A serine flanked by an aspartate and a leucine marks this site on an acyl carrier protein from Streptomyces. In this family, that serine holds the phosphopantetheine arm that carries acyl chains.

Target sequence: MSDAVLAVLIDTLVTRFDTPPGSADAHTSLGETAVDSLALVELGLILEERLGTPVPEGVLHPEQTLREAAQALAALHSSGPAPVSAPPAFS

Starting minibinder: SNNETPEERAERKIKRLANGGREEIAEIEANAGEMGGEEVERKIKRVFQRFRRLVREIWREARAQQ

Backbone model:
Amino acid sequence: MSDAVLAVLIDTLVTRFDTPPGSADAHTSLGETAVDSLALVELGLILEERLGTPVPEGVLHPEQTLREAAQALAALHSSGPAPVSAPPAFS
Amino acid sequence: SNNETPEERAERKIKRLANGGREEIAEIEANAGEMGGEEVERKIKRVFQRFRRLVREIWREARAQQ
Repeated sequence: MSDAVLAVLIDTLVTRFDTPPGSADAHTSLGETAVDSLALVELGLILEERLGTPVPEGVLHPEQTLREAAQALAALHSSGPAPVSAPPAFS
Repeated sequence: SNNETPEERAERKIKRLANGGREEIAEIEANAGEMGGEEVERKIKRVFQRFRRLVREIWREARAQQ
């Protein structure tokens, strides 16, 4: 559940946001990954596509650890009155 | 759910990115007292360069879906 989302988050940071492999883990904050305000928006858009659920503004913020961010993202799947079955914005 | 055209989806993403870019510029300006003027200018220029690249990529993808 959130462990799978954490893996997707870390992979995205490594592949798209210049995060060296192995340099970030569950206790790293988003702010430590050199993710700025523009990057956080871009990250949310990529994760919306990869996770198949809308990622509203404000879900991700730099004070979160990666574990906290993954938990917030995982909660999006379980929170809607109807599960999101529509493809993400870039799918 | 929504029935966005590829163009409408691109516009929504660009609006969110533009807002993120404005926030980053505001943060750079808020910290400007701790930086030299060349560093402030370089950071702001990089925000615009990155935003331009992202906008170009978003429109490329939108056109590929037509």

All structures here are computed, and every change in binding reflects how a prediction rates that mutant's interface, not a measurement.

From the serine, S37, a target helix presents a hydrophobic strip of L38, V41 and L45, bordered by acidic D36, E42, E48, E49 and E57. The 66-residue binder meets it with two helices. The first lays K13, R16 and L17 along the strip, while the second contributes R50 and L54. Each mutant is made from the template, the best design so far, and compared with it.

## Mutant 1: R12D and E23D

R12D with E23D likely disfavors complex formation. On the binder's first helix, R12 gives up its salt bridge to target E48, position 23 loses a glancing contact with S37, and the binder docks differently. Short acidic side chains plausibly suit this acidic surface poorly, though neither mutation can be blamed alone.

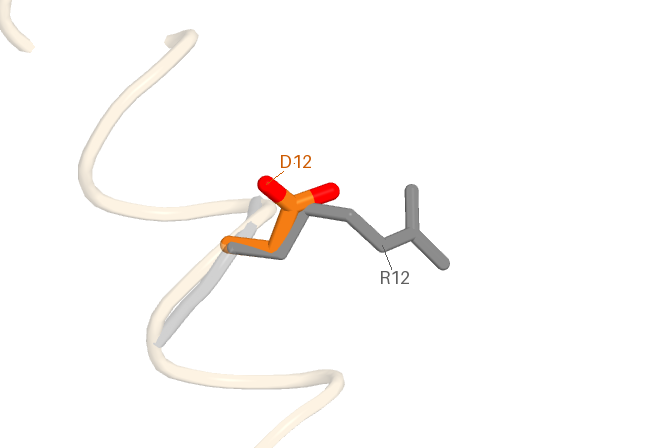
R12D, with the old binder laid onto the new pose, the old side chain gray and the new orange; target residues, blue in other close-ups, are too distant to draw. These views use one predicted model apiece and draw its polar contacts as dashes; the text goes by what most predictions agree on, which may be fewer bonds.

## Mutant 2: R9E

Compared with the template, R9E is predicted to produce much looser binding. Neither side chain touches the target steadily, yet the pose shifts, and neighbors on the first helix lose contacts: R12 with target E48, K13 with L45, and R16 its packing on E57. Longer-range repulsion from the target's acids may be responsible.

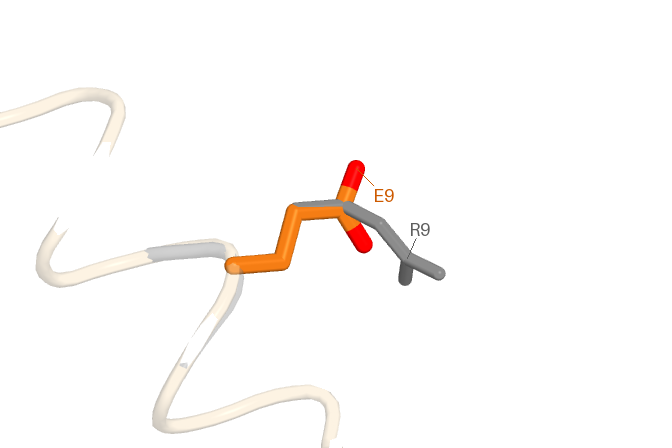
R9E, with the old binder laid onto the new pose and no target residue near enough to draw.

## Mutant 3: L17F

L17F is expected to weaken binding greatly. Binder L17 sits at the center of the interface, against target L38, V41, E42 and L45. With phenylalanine, the binder cannot be placed reliably, so it is only an inference that the ring is too bulky.

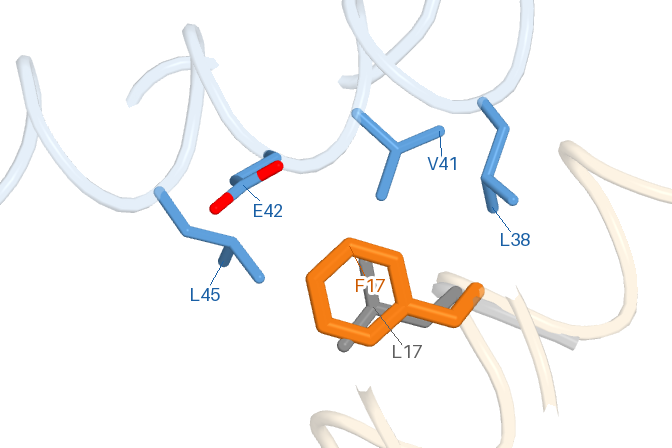
L17F with target L38, V41, E42 and L45.

## Mutant 4: E23R

In the prediction, E23R renders the binder more potent at binding the target. Where glutamate only grazes target S37, arginine forms a salt bridge with E57. Exchanging negative charge for positive seems to suit this acidic edge, and the mutant becomes the template.

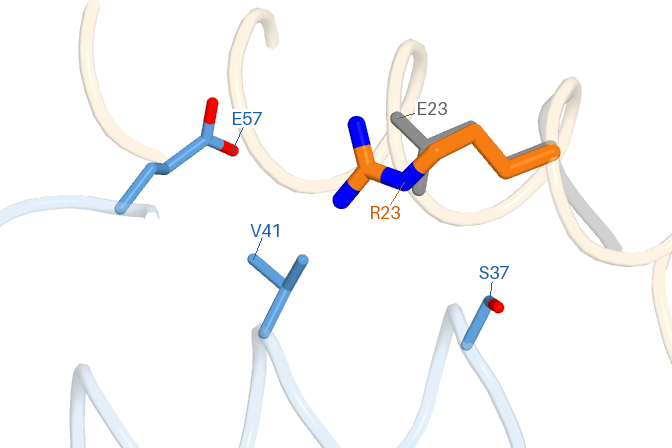
E23R with target S37, V41 and E57.

## Mutant 5: G20S

Carrying G20S, the modelled complex appears far less stable than the template's. G20, on the binder's first helix, lightly touches target S37, L38 and V41. Serine keeps none of these contacts, and the pose changes. The helices probably approach too closely here to admit even a small side chain.

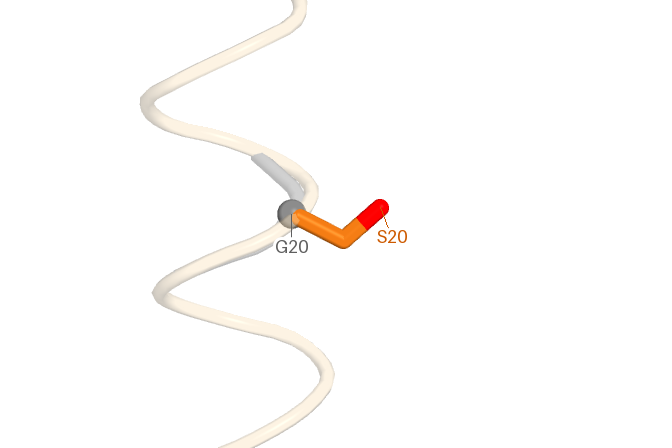
G20S, with the old binder overlaid on the new pose and no target residue in range.

## Mutant 6: G20E and L54Q

G20E with L54Q is predicted to strongly disfavor complex formation. The binder docks differently, with position 20 leaving the target and position 54 no longer resting against target E42. This fits a need for glycine at 20, although L54Q may contribute.

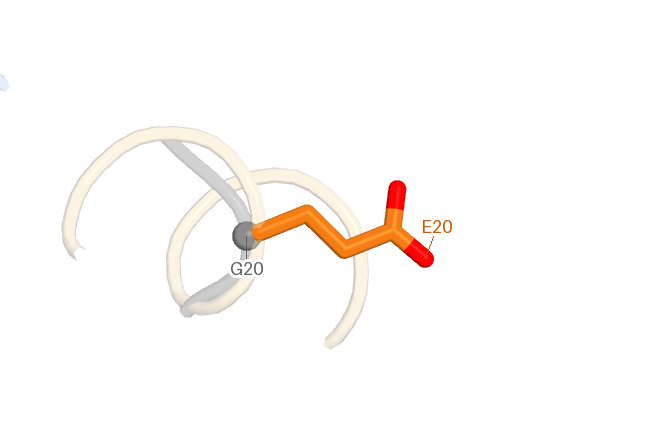
G20E, with the old binder overlaid on the new pose and no target residue nearby.

## Mutant 7: R23K

R23K produces computed binding roughly equivalent to the template's. Lysine lies against target S37 instead of bridging to E57. The benefit of E23R may therefore come more from the change in charge than from that particular salt bridge. The template keeps R23.

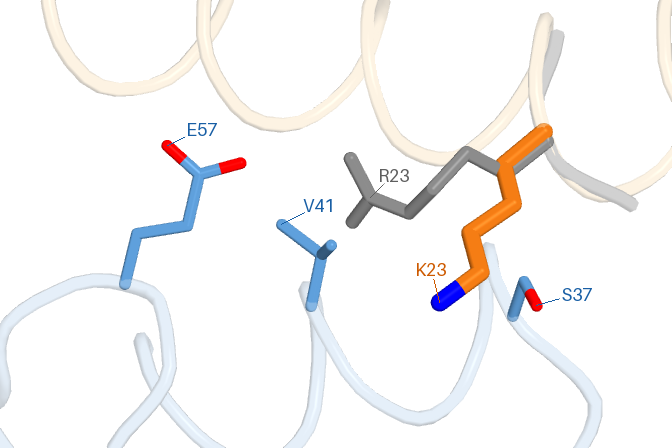
R23K with target S37, V41 and E57.

## Mutant 8: V47F and R50N

V47F with R50N sharply weakens predicted binding. On the binder's second helix, R50 lies against target L38 and pairs with E42, whereas asparagine only brushes L38. Binder F47 and F51 now meet L38, and R53 takes over the bridge to E42, but L17 loses target V41, E42 and L45. The new contacts apparently cannot make up for a disturbed center.

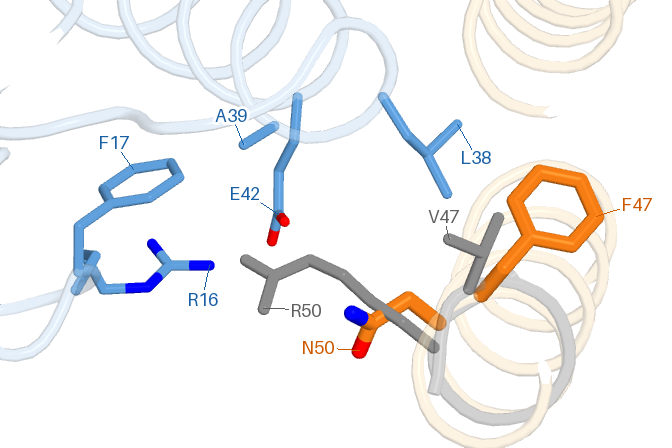
V47F and R50N with target R16, F17, L38, A39 and E42.

## Mutant 9: S1P

S1P is expected to render the binder less potent at binding the target. Neither serine nor proline, in the binder's N-terminal loop, makes a lasting target contact, so the contacts do not explain this result.

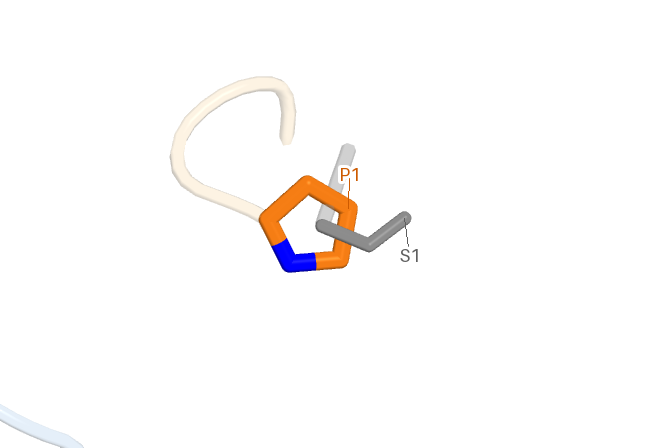
S1P, with no target residue close enough to show.

## Mutant 10: E24S and E61F

With E24S and E61F, the modelled complex appears less stable than the template's. Binder E24 sits near the like charge of target D36; serine instead hydrogen bonds to D36 and adds a bond to the L38 backbone. On the second helix, F61 removes a similar repulsion with target E49 but finds no partner. These changes look helpful and leave the loss unexplained.

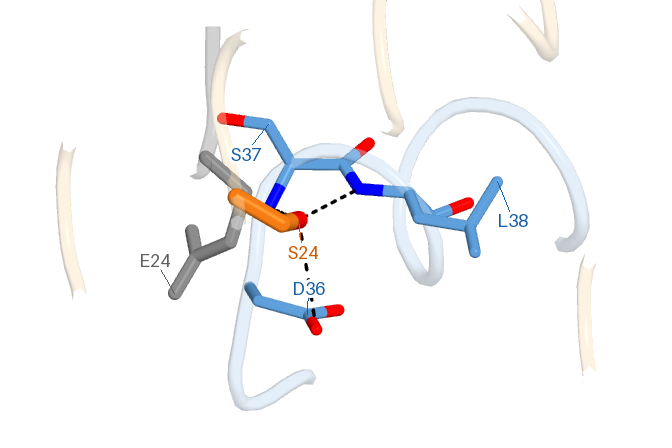
E24S with target D36, S37 and L38.

## Mutant 11: K13R and L17F

K13R with L17F likely disfavors complex formation, by a large predicted margin. Binder position 13 stays against target L45 but loses its salt bridge to E49, while F17 touches the same residues as leucine. Since L17F also fares badly alone, the ring is the likelier cause: having the same neighbors need not mean fitting them equally well.

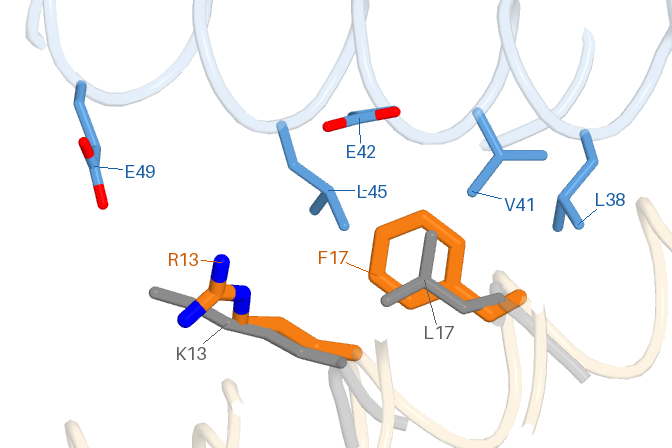
K13R and L17F with target L38, V41, E42, L45 and E49.

## Mutant 12: E24Q

Relative to the template, E24Q produces looser predicted binding. The neutral amide replaces repulsion from target D36 with a hydrogen bond, and its backbone partner on the target switches from S37 to L38. The contacts offer no clear reason for the loss.

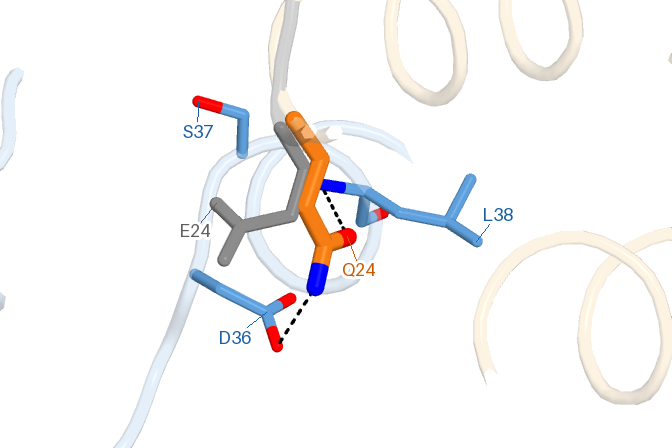
E24Q with target D36, S37 and L38.

## Mutant 13: R16E

R16E is predicted to weaken binding severely. Binder R16 rests on target L45 and E57, forms a salt bridge with E48, and hydrogen bonds to the V55 backbone. Glutamate holds none of these, and the binder adopts another pose, probably because a carboxylate is repelled between E48 and E57.

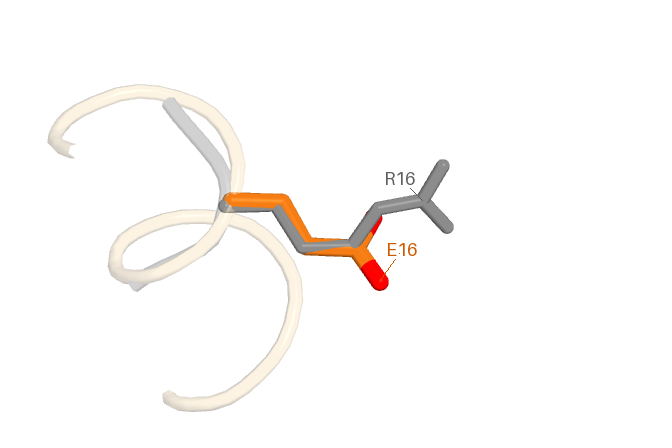
R16E, with the old binder laid onto the new pose and no target residue in range.

## Mutant 14: R16M and E24Q

Together, R16M and E24Q render the binder more potent in predicted binding. Methionine keeps only the packing on target L45, Q24 again hydrogen bonds to D36 and the L38 backbone, and binder L17 loses contact with E42. Because E24Q alone is unfavorable, the gain points to R16M, at least alongside Q24. A flexible nonpolar side chain may cover L45 without the cost of partly burying a charge. Both mutations join E23R in the template.

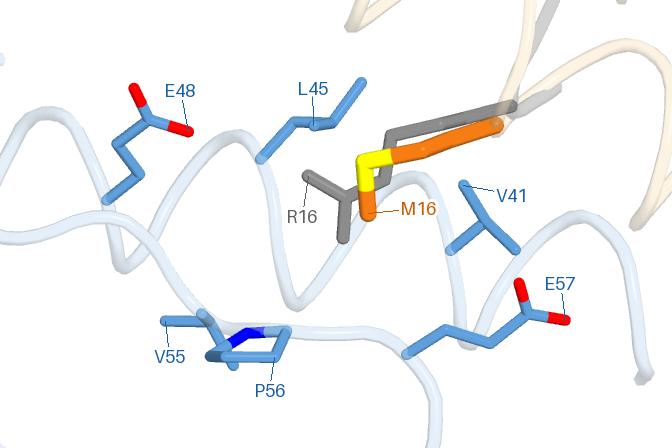
R16M with target V41, L45, E48, V55, P56 and E57.

## Mutant 15: N19A and F51T

Carrying N19A and F51T, the computed complex appears less stable than the new template's. Before and after, binder position 19 only skims target E57, and position 51 skims L38. However, binder L17 loses its packing on L38, suggesting that one or both of the larger side chains support the center indirectly.

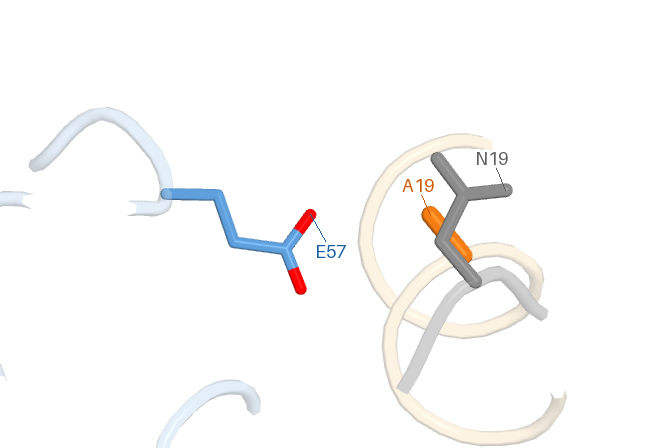
N19A with target E57.

## Mutant 16: V47I and R50S

V47I with R50S is expected to strongly disfavor complex formation. In this template, binder R50 bridges to target D36 and E42 while lying across L38 and A39. Serine merely grazes L38, as does either residue at 47, and the pose shifts. Losing arginine's reach and charge is a plausible cause, consistent with the R50N mutant, but both also alter V47.

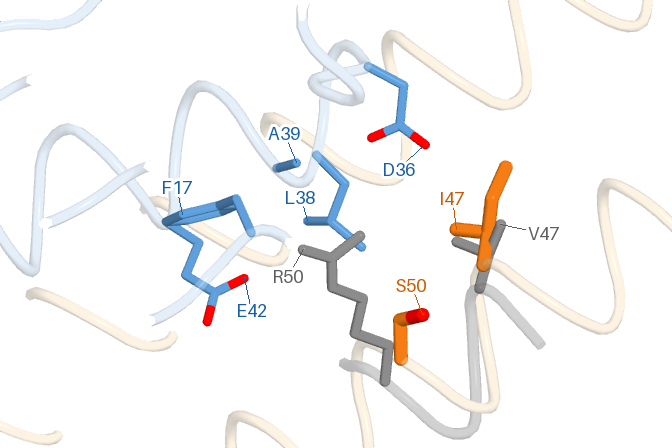
V47I and R50S with target F17, D36, L38, A39 and E42.

## Mutant 17: V47T

V47T produces much looser modelled binding than the template. Binder V47 touches target L38 only lightly, yet with threonine that contact disappears and the binder docks differently. So slight a contact hardly explains the loss. Valine's size and nonpolar character may help seat the helices, which also cautions against blaming position 50 alone in the double mutants.

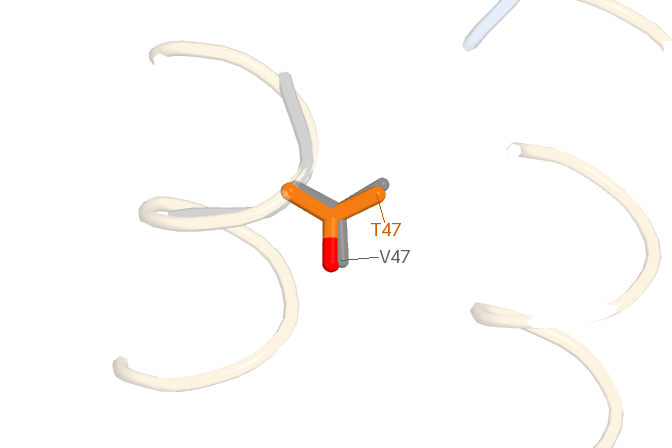
V47T, with the old binder overlaid on the new pose and no target residue near enough to draw.

## The resulting design

The best design carries R16M, E23R and E24Q. Its interface is modelled with confidence, and it is predicted to bind far better than the starting minibinder.

Final sequence: SNNETPEERAERKIKMLANGGRRQIAEIEANAGEMGGEEVERKIKRVFQRFRRLVREIWREARAQQ

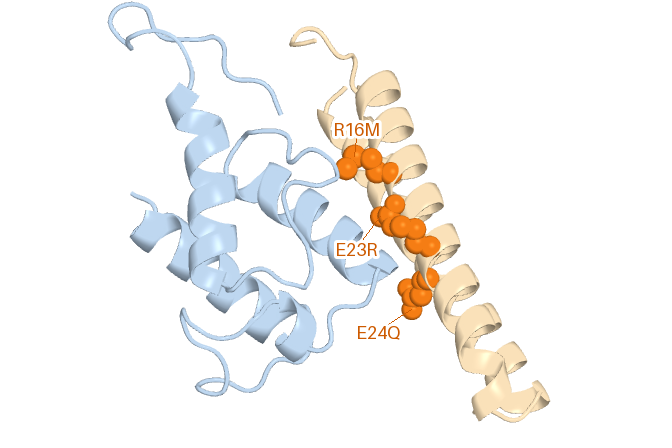
The whole final complex, with the target pale blue, the binder pale orange, and the side chains from R16M, E23R and E24Q as orange spheres.

## What this target wants

The predictions favor a closely fitted, nonpolar center on the binder's first helix: leucine at 17 against target L38, V41 and L45, methionine at 16 beside L45, and glycine at 20. Around it they favor positive side chains facing the target's acids, with R12 at E48, R50 between D36 and E42, and arginine or lysine at 23. The evidence for R12 and R50 comes only from double mutants. Binder Q24 and E27 supply hydrogen bonds around target D36 and S37, though Q24 is favored only together with M16, while K13 and L54 add packing.

The predictions argue against acids at binder positions 9 and 16, phenylalanine at 17, added bulk at 20, and replacing V47 or shortening R50. They also favor caution with residues that scarcely touch the target, since changing one can move the whole binder.